Scientist: How does an antibody grip a site where exposed hydrophobic side chains lie beside lysine, arginine and glutamate? It has to cover the greasy patch without burying charges unpaired. The target is a bacterial GIY-YIG domain-containing protein.

Target sequence: MENWFVYIIRCYDNSLYTGSTNNVIRRWNQHKRGEGAKYLKANMPKEMVYVEHCDSRSFACKREYEIKQFSKKKKEALIRFNNA

Starting antibody Fv: VH: QVQLVESGGGVVRPGRSLRLSCAASGFTFSSYPMNWVRQAPGKGLEWVAYIYYKTDTSYYRDSVKGRFTISRDDSKNTLYLQMNSLRTEDTAVYYCARVPDYDEDDENESDAMAVWGLGTTVTVSS VL: DIVMTQSPLSLSVTPGEPASISCRSSQSIRLLQGATFLDWYLQKPGHSPQLLIYLLSKRYSGVPDRFSGSGSGTEYTLKISRVEAEDVGVYYCMQDLRFPYTFGQGTKLEIK

Colleague: Initially, the light chain covers the target's Val24, Ile25, Trp28 and Met48, the heavy chain meets Arg33 and Glu35, and both reach Lys32. All structures and binding outcomes here are computed predictions, not measurements. Numbering is sequential along each chain. Antibody residues are marked heavy or light, and unmarked residues are the target's. Each step is compared with the baseline, the best design so far.

Scientist: What does heavy E109D do? That glutamate, in CDR-H3, forms a salt bridge with Arg33 and a backbone hydrogen bond to Asn29.

Colleague: It is predicted to improve binding and enters the baseline. Aspartate keeps both interactions and also rests against Asn29, so the shorter acid probably fits this helix more snugly.

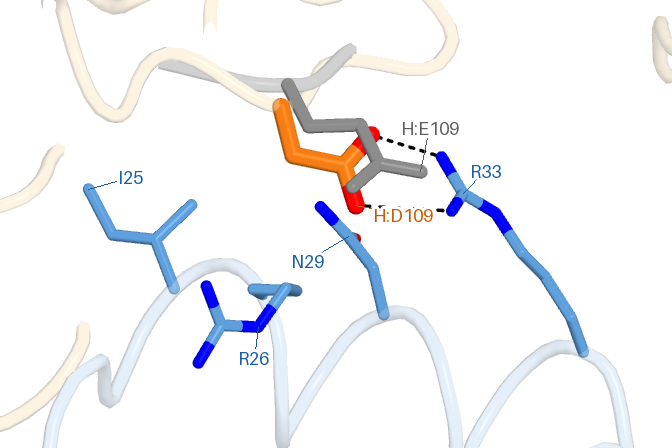
Heavy E109D, with the old side chain gray, the new one orange, and target Ile25, Arg26, Asn29 and Arg33 blue. Each close-up shows one of several predicted models, with close polar atoms joined by dashes; the discussion ignores those that don't recur across predictions.

Scientist: And light Q33L/F37L, in CDR-L1? The glutamine touches Val51, the phenylalanine Trp28.

Colleague: The pair is predicted to be severely damaging and is dropped. No reliable binding arrangement emerges. Losing an aromatic partner for Trp28 may matter, but the two effects cannot be separated.

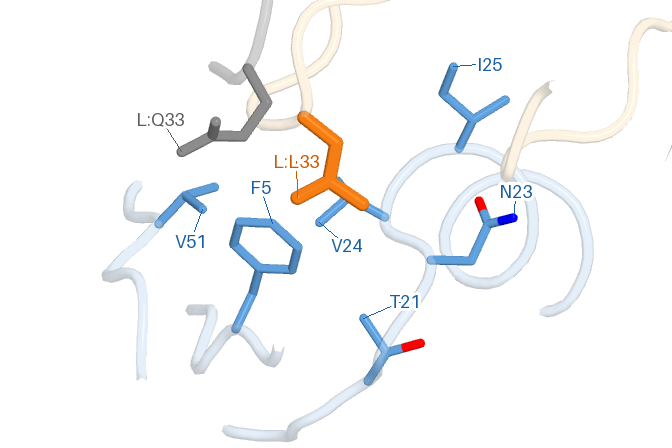
Light Q33L overlaid on the baseline complex, near target Phe5, Val24 and Val51.

Scientist: What about heavy D106S with light L32P? The aspartate has no lasting contact, while the leucine lies against Val49, Tyr50 and Val51.

Colleague: Together they are predicted to improve binding greatly, and both are kept. Proline covers the same strand residues plus Met48, the serine stays free, and heavy Thr57 gains a hydrogen bond to Arg33's backbone. Proline may stiffen its loop against the strand, though either substitution could contribute.

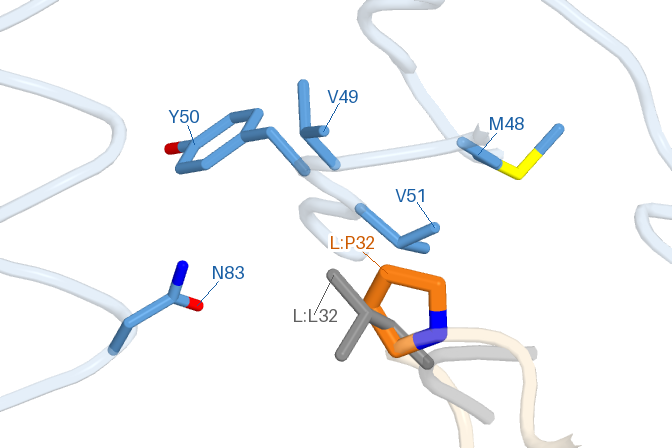
Light L32P beside target Met48, Val49, Tyr50 and Val51.

Scientist: Heavy Tyr50 hydrogen-bonds to Arg33, and light Phe99 leans on Lys32. How does heavy Y50D with light F99Y fare?

Colleague: This step is predicted to impair binding sharply, so the baseline stands. Neither new residue holds a contact, the antibody shifts, and heavy Tyr52 and heavy Lys54 lose their bonds to Glu35. Perhaps an acid cannot replace a ring's support of Arg33, or the added hydroxyl fits poorly.

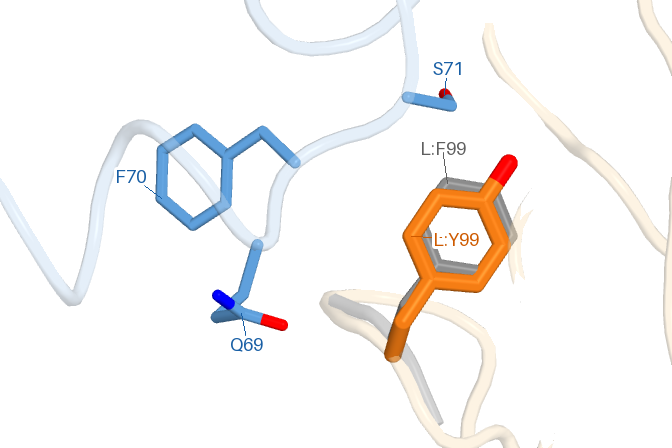
Light F99Y with the designs superimposed, near target Gln69, Phe70 and Ser71.

Scientist: Take light L31V/F37D. The leucine nestles among Val24, Ile25, Trp28 and Met48, and the phenylalanine meets Trp28.

Colleague: That is predicted to be very damaging, and neither is retained. The antibody cannot be placed with confidence. Shrinking one hydrophobic residue and charging another probably leaves the greasy patch poorly covered.

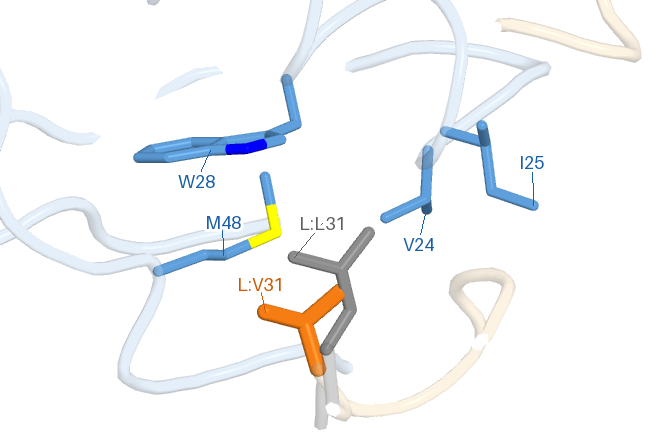
Light L31V overlaid on the baseline complex, with target Val24, Ile25, Trp28 and Met48.

Scientist: What of heavy Y50F/S110T with light Y101F? The tyrosines hydrogen-bond to Arg33 and Lys32 respectively, and the serine grazes Asn29 and Arg33.

Colleague: The combination is predicted to be advantageous and becomes the baseline. Each phenylalanine lies against the same partner without the hydrogen bond, threonine remains peripheral, and heavy Ser106 gains a hydrogen bond to Asn23. Arginine and lysine have long nonpolar stems, and heavy Asp111 already pairs with their charges, so the hydroxyls may be dispensable. No single substitution can take the credit.

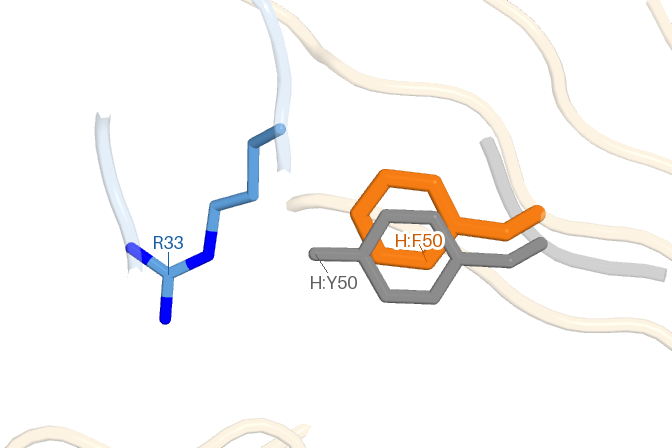
Heavy Y50F beside target Arg33.

Scientist: Consider heavy D109E with light P32V/L97D. The aspartate engages Arg26, Asn29 and Arg33, the proline covers Met48 through Val51, and the leucine touches Trp28.

Colleague: These are predicted to impair binding severely and are discarded. No dependable complex appears. Placing a charge against Trp28 is one plausible cost among the three.

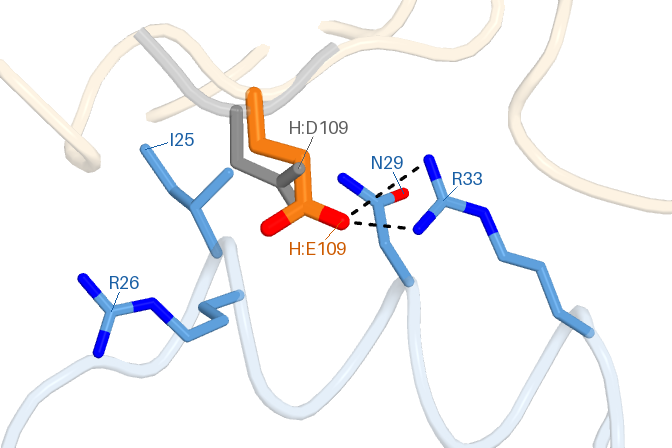
Heavy D109E with target Ile25, Arg26, Asn29 and Arg33.

Scientist: And light A35R/F37G/F101H? Those positions touch Ile25, Trp28 and Lys32, in that order.

Colleague: The baseline stays, as this set is predicted to be highly damaging. Arginine still meets Ile25 and histidine hydrogen-bonds to Lys32, but glycine lets go of Trp28. Light Leu31 also loses Val24, and light Pro32 loses Val49, suggesting that CDR-L1 loosens more widely.

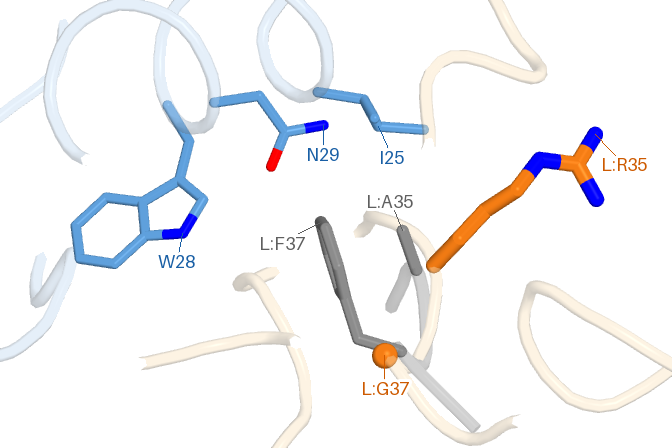
Light A35R/F37G near target Ile25, Trp28 and Asn29.

Scientist: How about heavy Y52P/D105I with light R98L? The tyrosine touches Arg33 and hydrogen-bonds to Glu35, the aspartate is free, and the arginine bonds to Lys46's backbone.

Colleague: They are predicted to impair binding greatly and are left behind. The antibody docks differently, with leucine against Glu66, Gln69 and Phe70 and neither new heavy residue engaged. Removing polar anchors from both chains may release the original site.

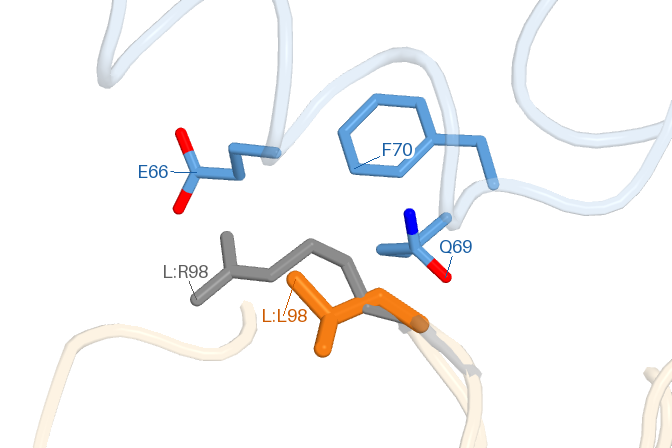
Light R98L with the designs superimposed, near target Glu66, Gln69 and Phe70.

Scientist: What happens with heavy T57V/E104D and light L97V? The threonine hydrogen-bonds to Arg33's backbone, the glutamate brushes Arg26, and the leucine rests on Trp28.

Colleague: They are predicted to be tolerated, without gain, so the baseline holds. Heavy Val57 only skims Arg33, heavy Asp104 is unengaged, and light Val97 keeps just the backbone hydrogen bond to Trp28. The lost contacts seem to contribute little.

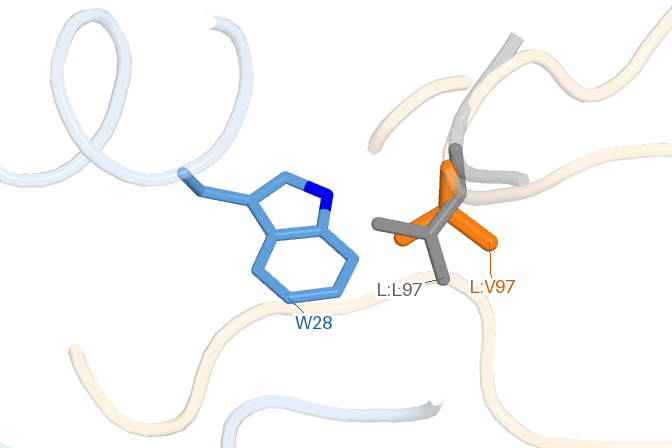
Light L97V beside target Trp28.

Scientist: And heavy D103N/D105L, where neither aspartate has a steady partner?

Colleague: The pair is predicted to be neutral and is not adopted. Both positions remain unengaged, probably facing solvent, while a backbone hydrogen bond from heavy Glu107 to Asn23 replaces the bond from heavy Ser106.

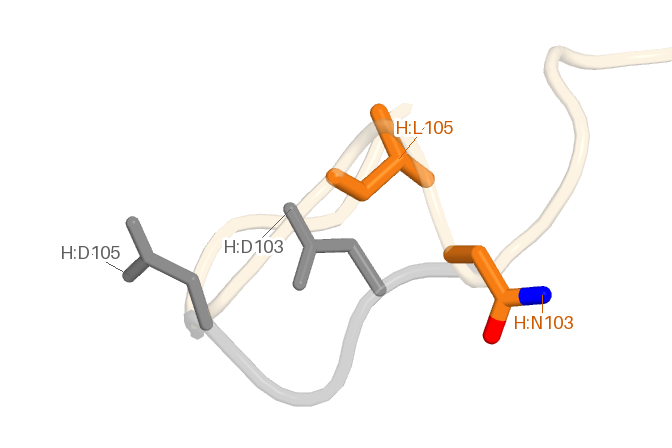
Heavy D103N/D105L, with no target residue near enough to draw.

Scientist: Consider heavy Y52Q with light Q33Y/R98W. The tyrosine meets Arg33 and Glu35, the glutamine now touches Phe5 and Val24, and the arginine holds Lys46.

Colleague: This step is predicted to be severely damaging and is set aside. Without a credible complex, contacts cannot explain it, though two bulky new rings might crowd the interface.

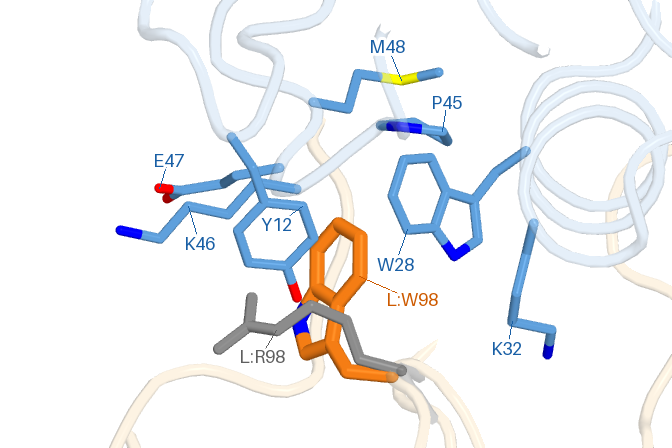
Light R98W overlaid on the baseline complex, near target Tyr12, Trp28 and Lys46.

Scientist: What about heavy D109E with light F101Y, restoring two starting residues? The aspartate contacts Arg26, Asn29 and Arg33, and the phenylalanine Lys32.

Colleague: Reverting is predicted to impair binding, so the baseline remains. Tyrosine regains its hydrogen bond to Lys32, but glutamate here lacks the Arg33 salt bridge, and heavy Ser106 loses its bond to Asn23. That fits the earlier preference for aspartate, although the tyrosine may share the cost.

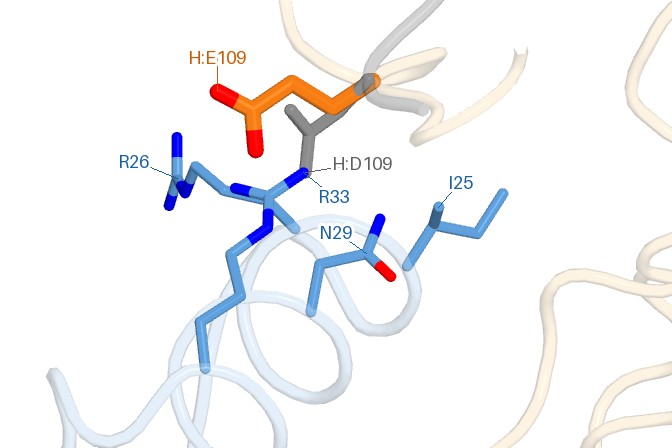
Heavy D109E among target Ile25, Arg26, Asn29 and Arg33.

Scientist: And heavy F29L/S106D? The phenylalanine has no regular target contact, and the serine hydrogen-bonds to Asn23.

Colleague: These are predicted to be tolerated, with no benefit to carry forward. Leucine stays unengaged and aspartate only grazes Asn23. Heavy Thr57 loses its bond to Arg33's backbone while heavy Tyr59 gains one to Gly34's, so small changes may cancel.

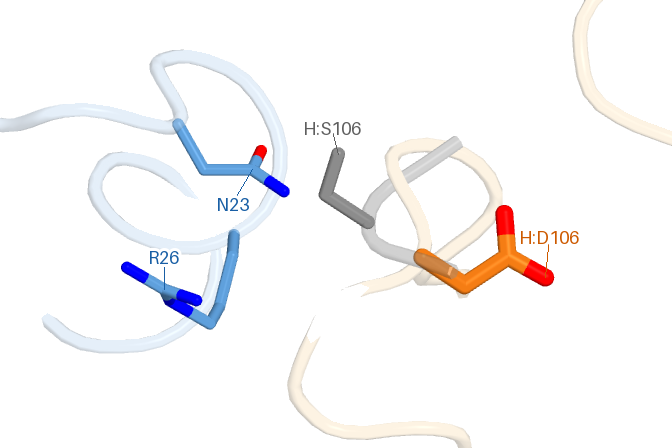
Heavy S106D near target Asn23 and Arg26.

Scientist: How does heavy Y59D/D105Q with light L97W fare? The tyrosine bonds to Lys32's backbone and lies against Arg33 and Met44, the aspartate is free, and the leucine touches Trp28.

Colleague: It is predicted to be damaging and is not kept. Tryptophan retains Trp28 and reaches Glu47, but neither new heavy residue engages, and light Arg98 no longer lies against Lys46. The extra surface probably cannot repay the lost contacts.

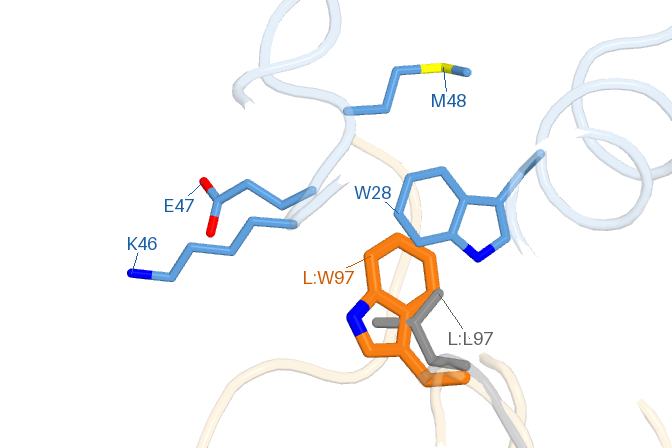
Light L97W with target Trp28, Lys46, Glu47 and Met48.

Scientist: Take light P32G/R98K. The proline covers Met48 through Val51, and the arginine bonds to Lys46's backbone.

Colleague: The pair is predicted to impair binding heavily and is rejected. The antibody sits differently, with glycine unengaged and lysine forming a salt bridge to Glu66. Glycine may slacken the loop, and lysine may not reproduce arginine's hydrogen-bonding geometry.

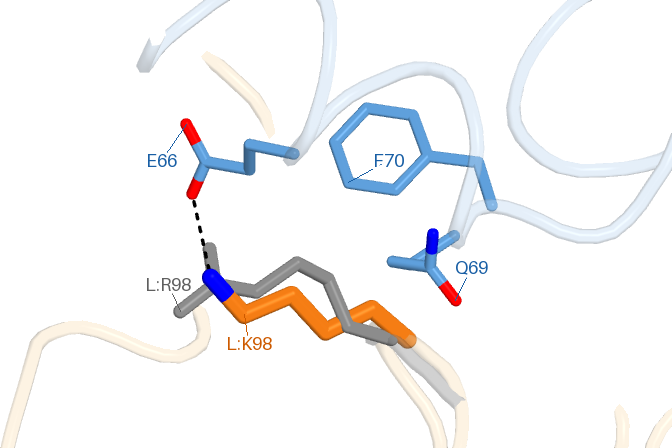
Light R98K with the designs superimposed, near target Glu66, Gln69 and Phe70.

Scientist: What of heavy Y52M with light F37Y? The old rings meet Arg33 and Glu35, and Trp28, respectively.

Colleague: They are predicted to be strongly damaging, leaving the baseline unchanged. The antibody relocates, putting methionine on Lys72 and tyrosine on Lys74. The cause could be the lost Glu35 hydrogen bond, an ill-fitting hydroxyl near Trp28, or both.

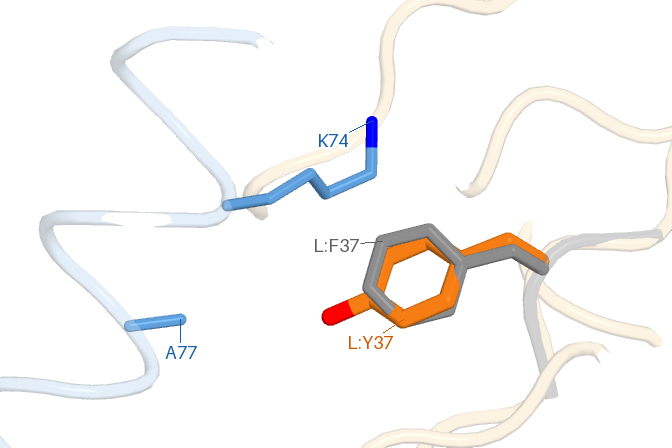
Light F37Y with the designs superimposed, near target Lys74 and Ala77.

Scientist: And light P32H alone, replacing the proline over Met48 through Val51?

Colleague: It is predicted to be tolerated but no better, so proline stays. Histidine covers the same residues and hydrogen-bonds to Asn82 and Val49's backbone, while heavy Ser106 loses its Asn23 bond and light Gln33 leaves Val24. Covering the strand may therefore matter more than proline's rigidity.

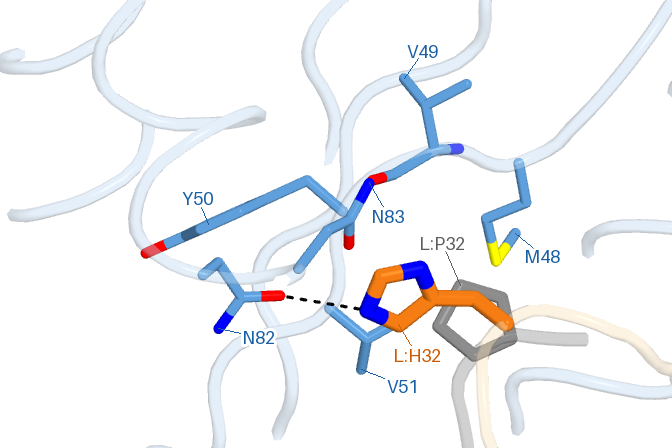
Light P32H beside target Met48 through Val51, Asn82 and Asn83.

Scientist: Which design is best overall?

Colleague: The one with heavy Y50F/D106S/E109D/S110T and light L32P/Y101F. These substitutions are predicted to improve binding greatly over the start, with a confidently modelled interface.

Final sequence: VH: QVQLVESGGGVVRPGRSLRLSCAASGFTFSSYPMNWVRQAPGKGLEWVAFIYYKTDTSYYRDSVKGRFTISRDDSKNTLYLQMNSLRTEDTAVYYCARVPDYDEDSENDTDAMAVWGLGTTVTVSS VL: DIVMTQSPLSLSVTPGEPASISCRSSQSIRLPQGATFLDWYLQKPGHSPQLLIYLLSKRYSGVPDRFSGSGSGTEYTLKISRVEAEDVGVYYCMQDLRFPFTFGQGTKLEIK

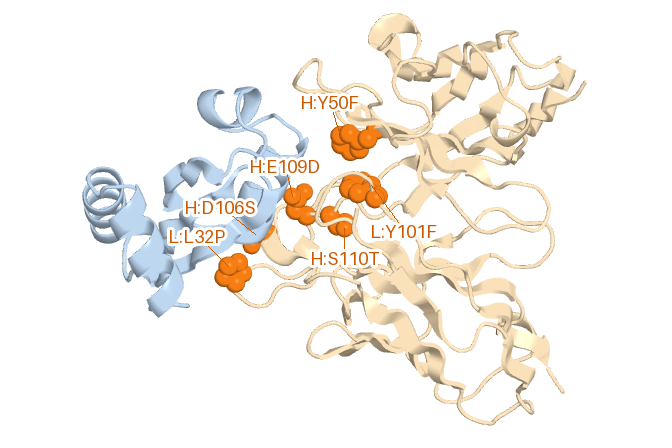
The whole final complex, with the target pale blue, the antibody pale orange and substituted side chains as orange spheres.

Scientist: So what does this target want from a binder?

Colleague: The predictions favor hydrophobic cover around Trp28 from light Leu31 and light Phe37, with proline or histidine at light 32 along the neighboring strand. Around Lys32 and Arg33, they favor short acids at heavy 109 and 111, surrounded by aromatic rings at heavy 50, 52 and 59 and light 99 and 101. Heavy Tyr52 and heavy Lys54 hold Glu35, and light Arg98 holds Lys46's backbone. Heavy 103 to 105 appear more forgiving.

The predictions argue against swapping interface rings or leucines for aspartate, and against replacing light Phe37, light Arg98 or heavy Tyr52. Those warnings all come from combined substitutions, so each position's own share remains an inference.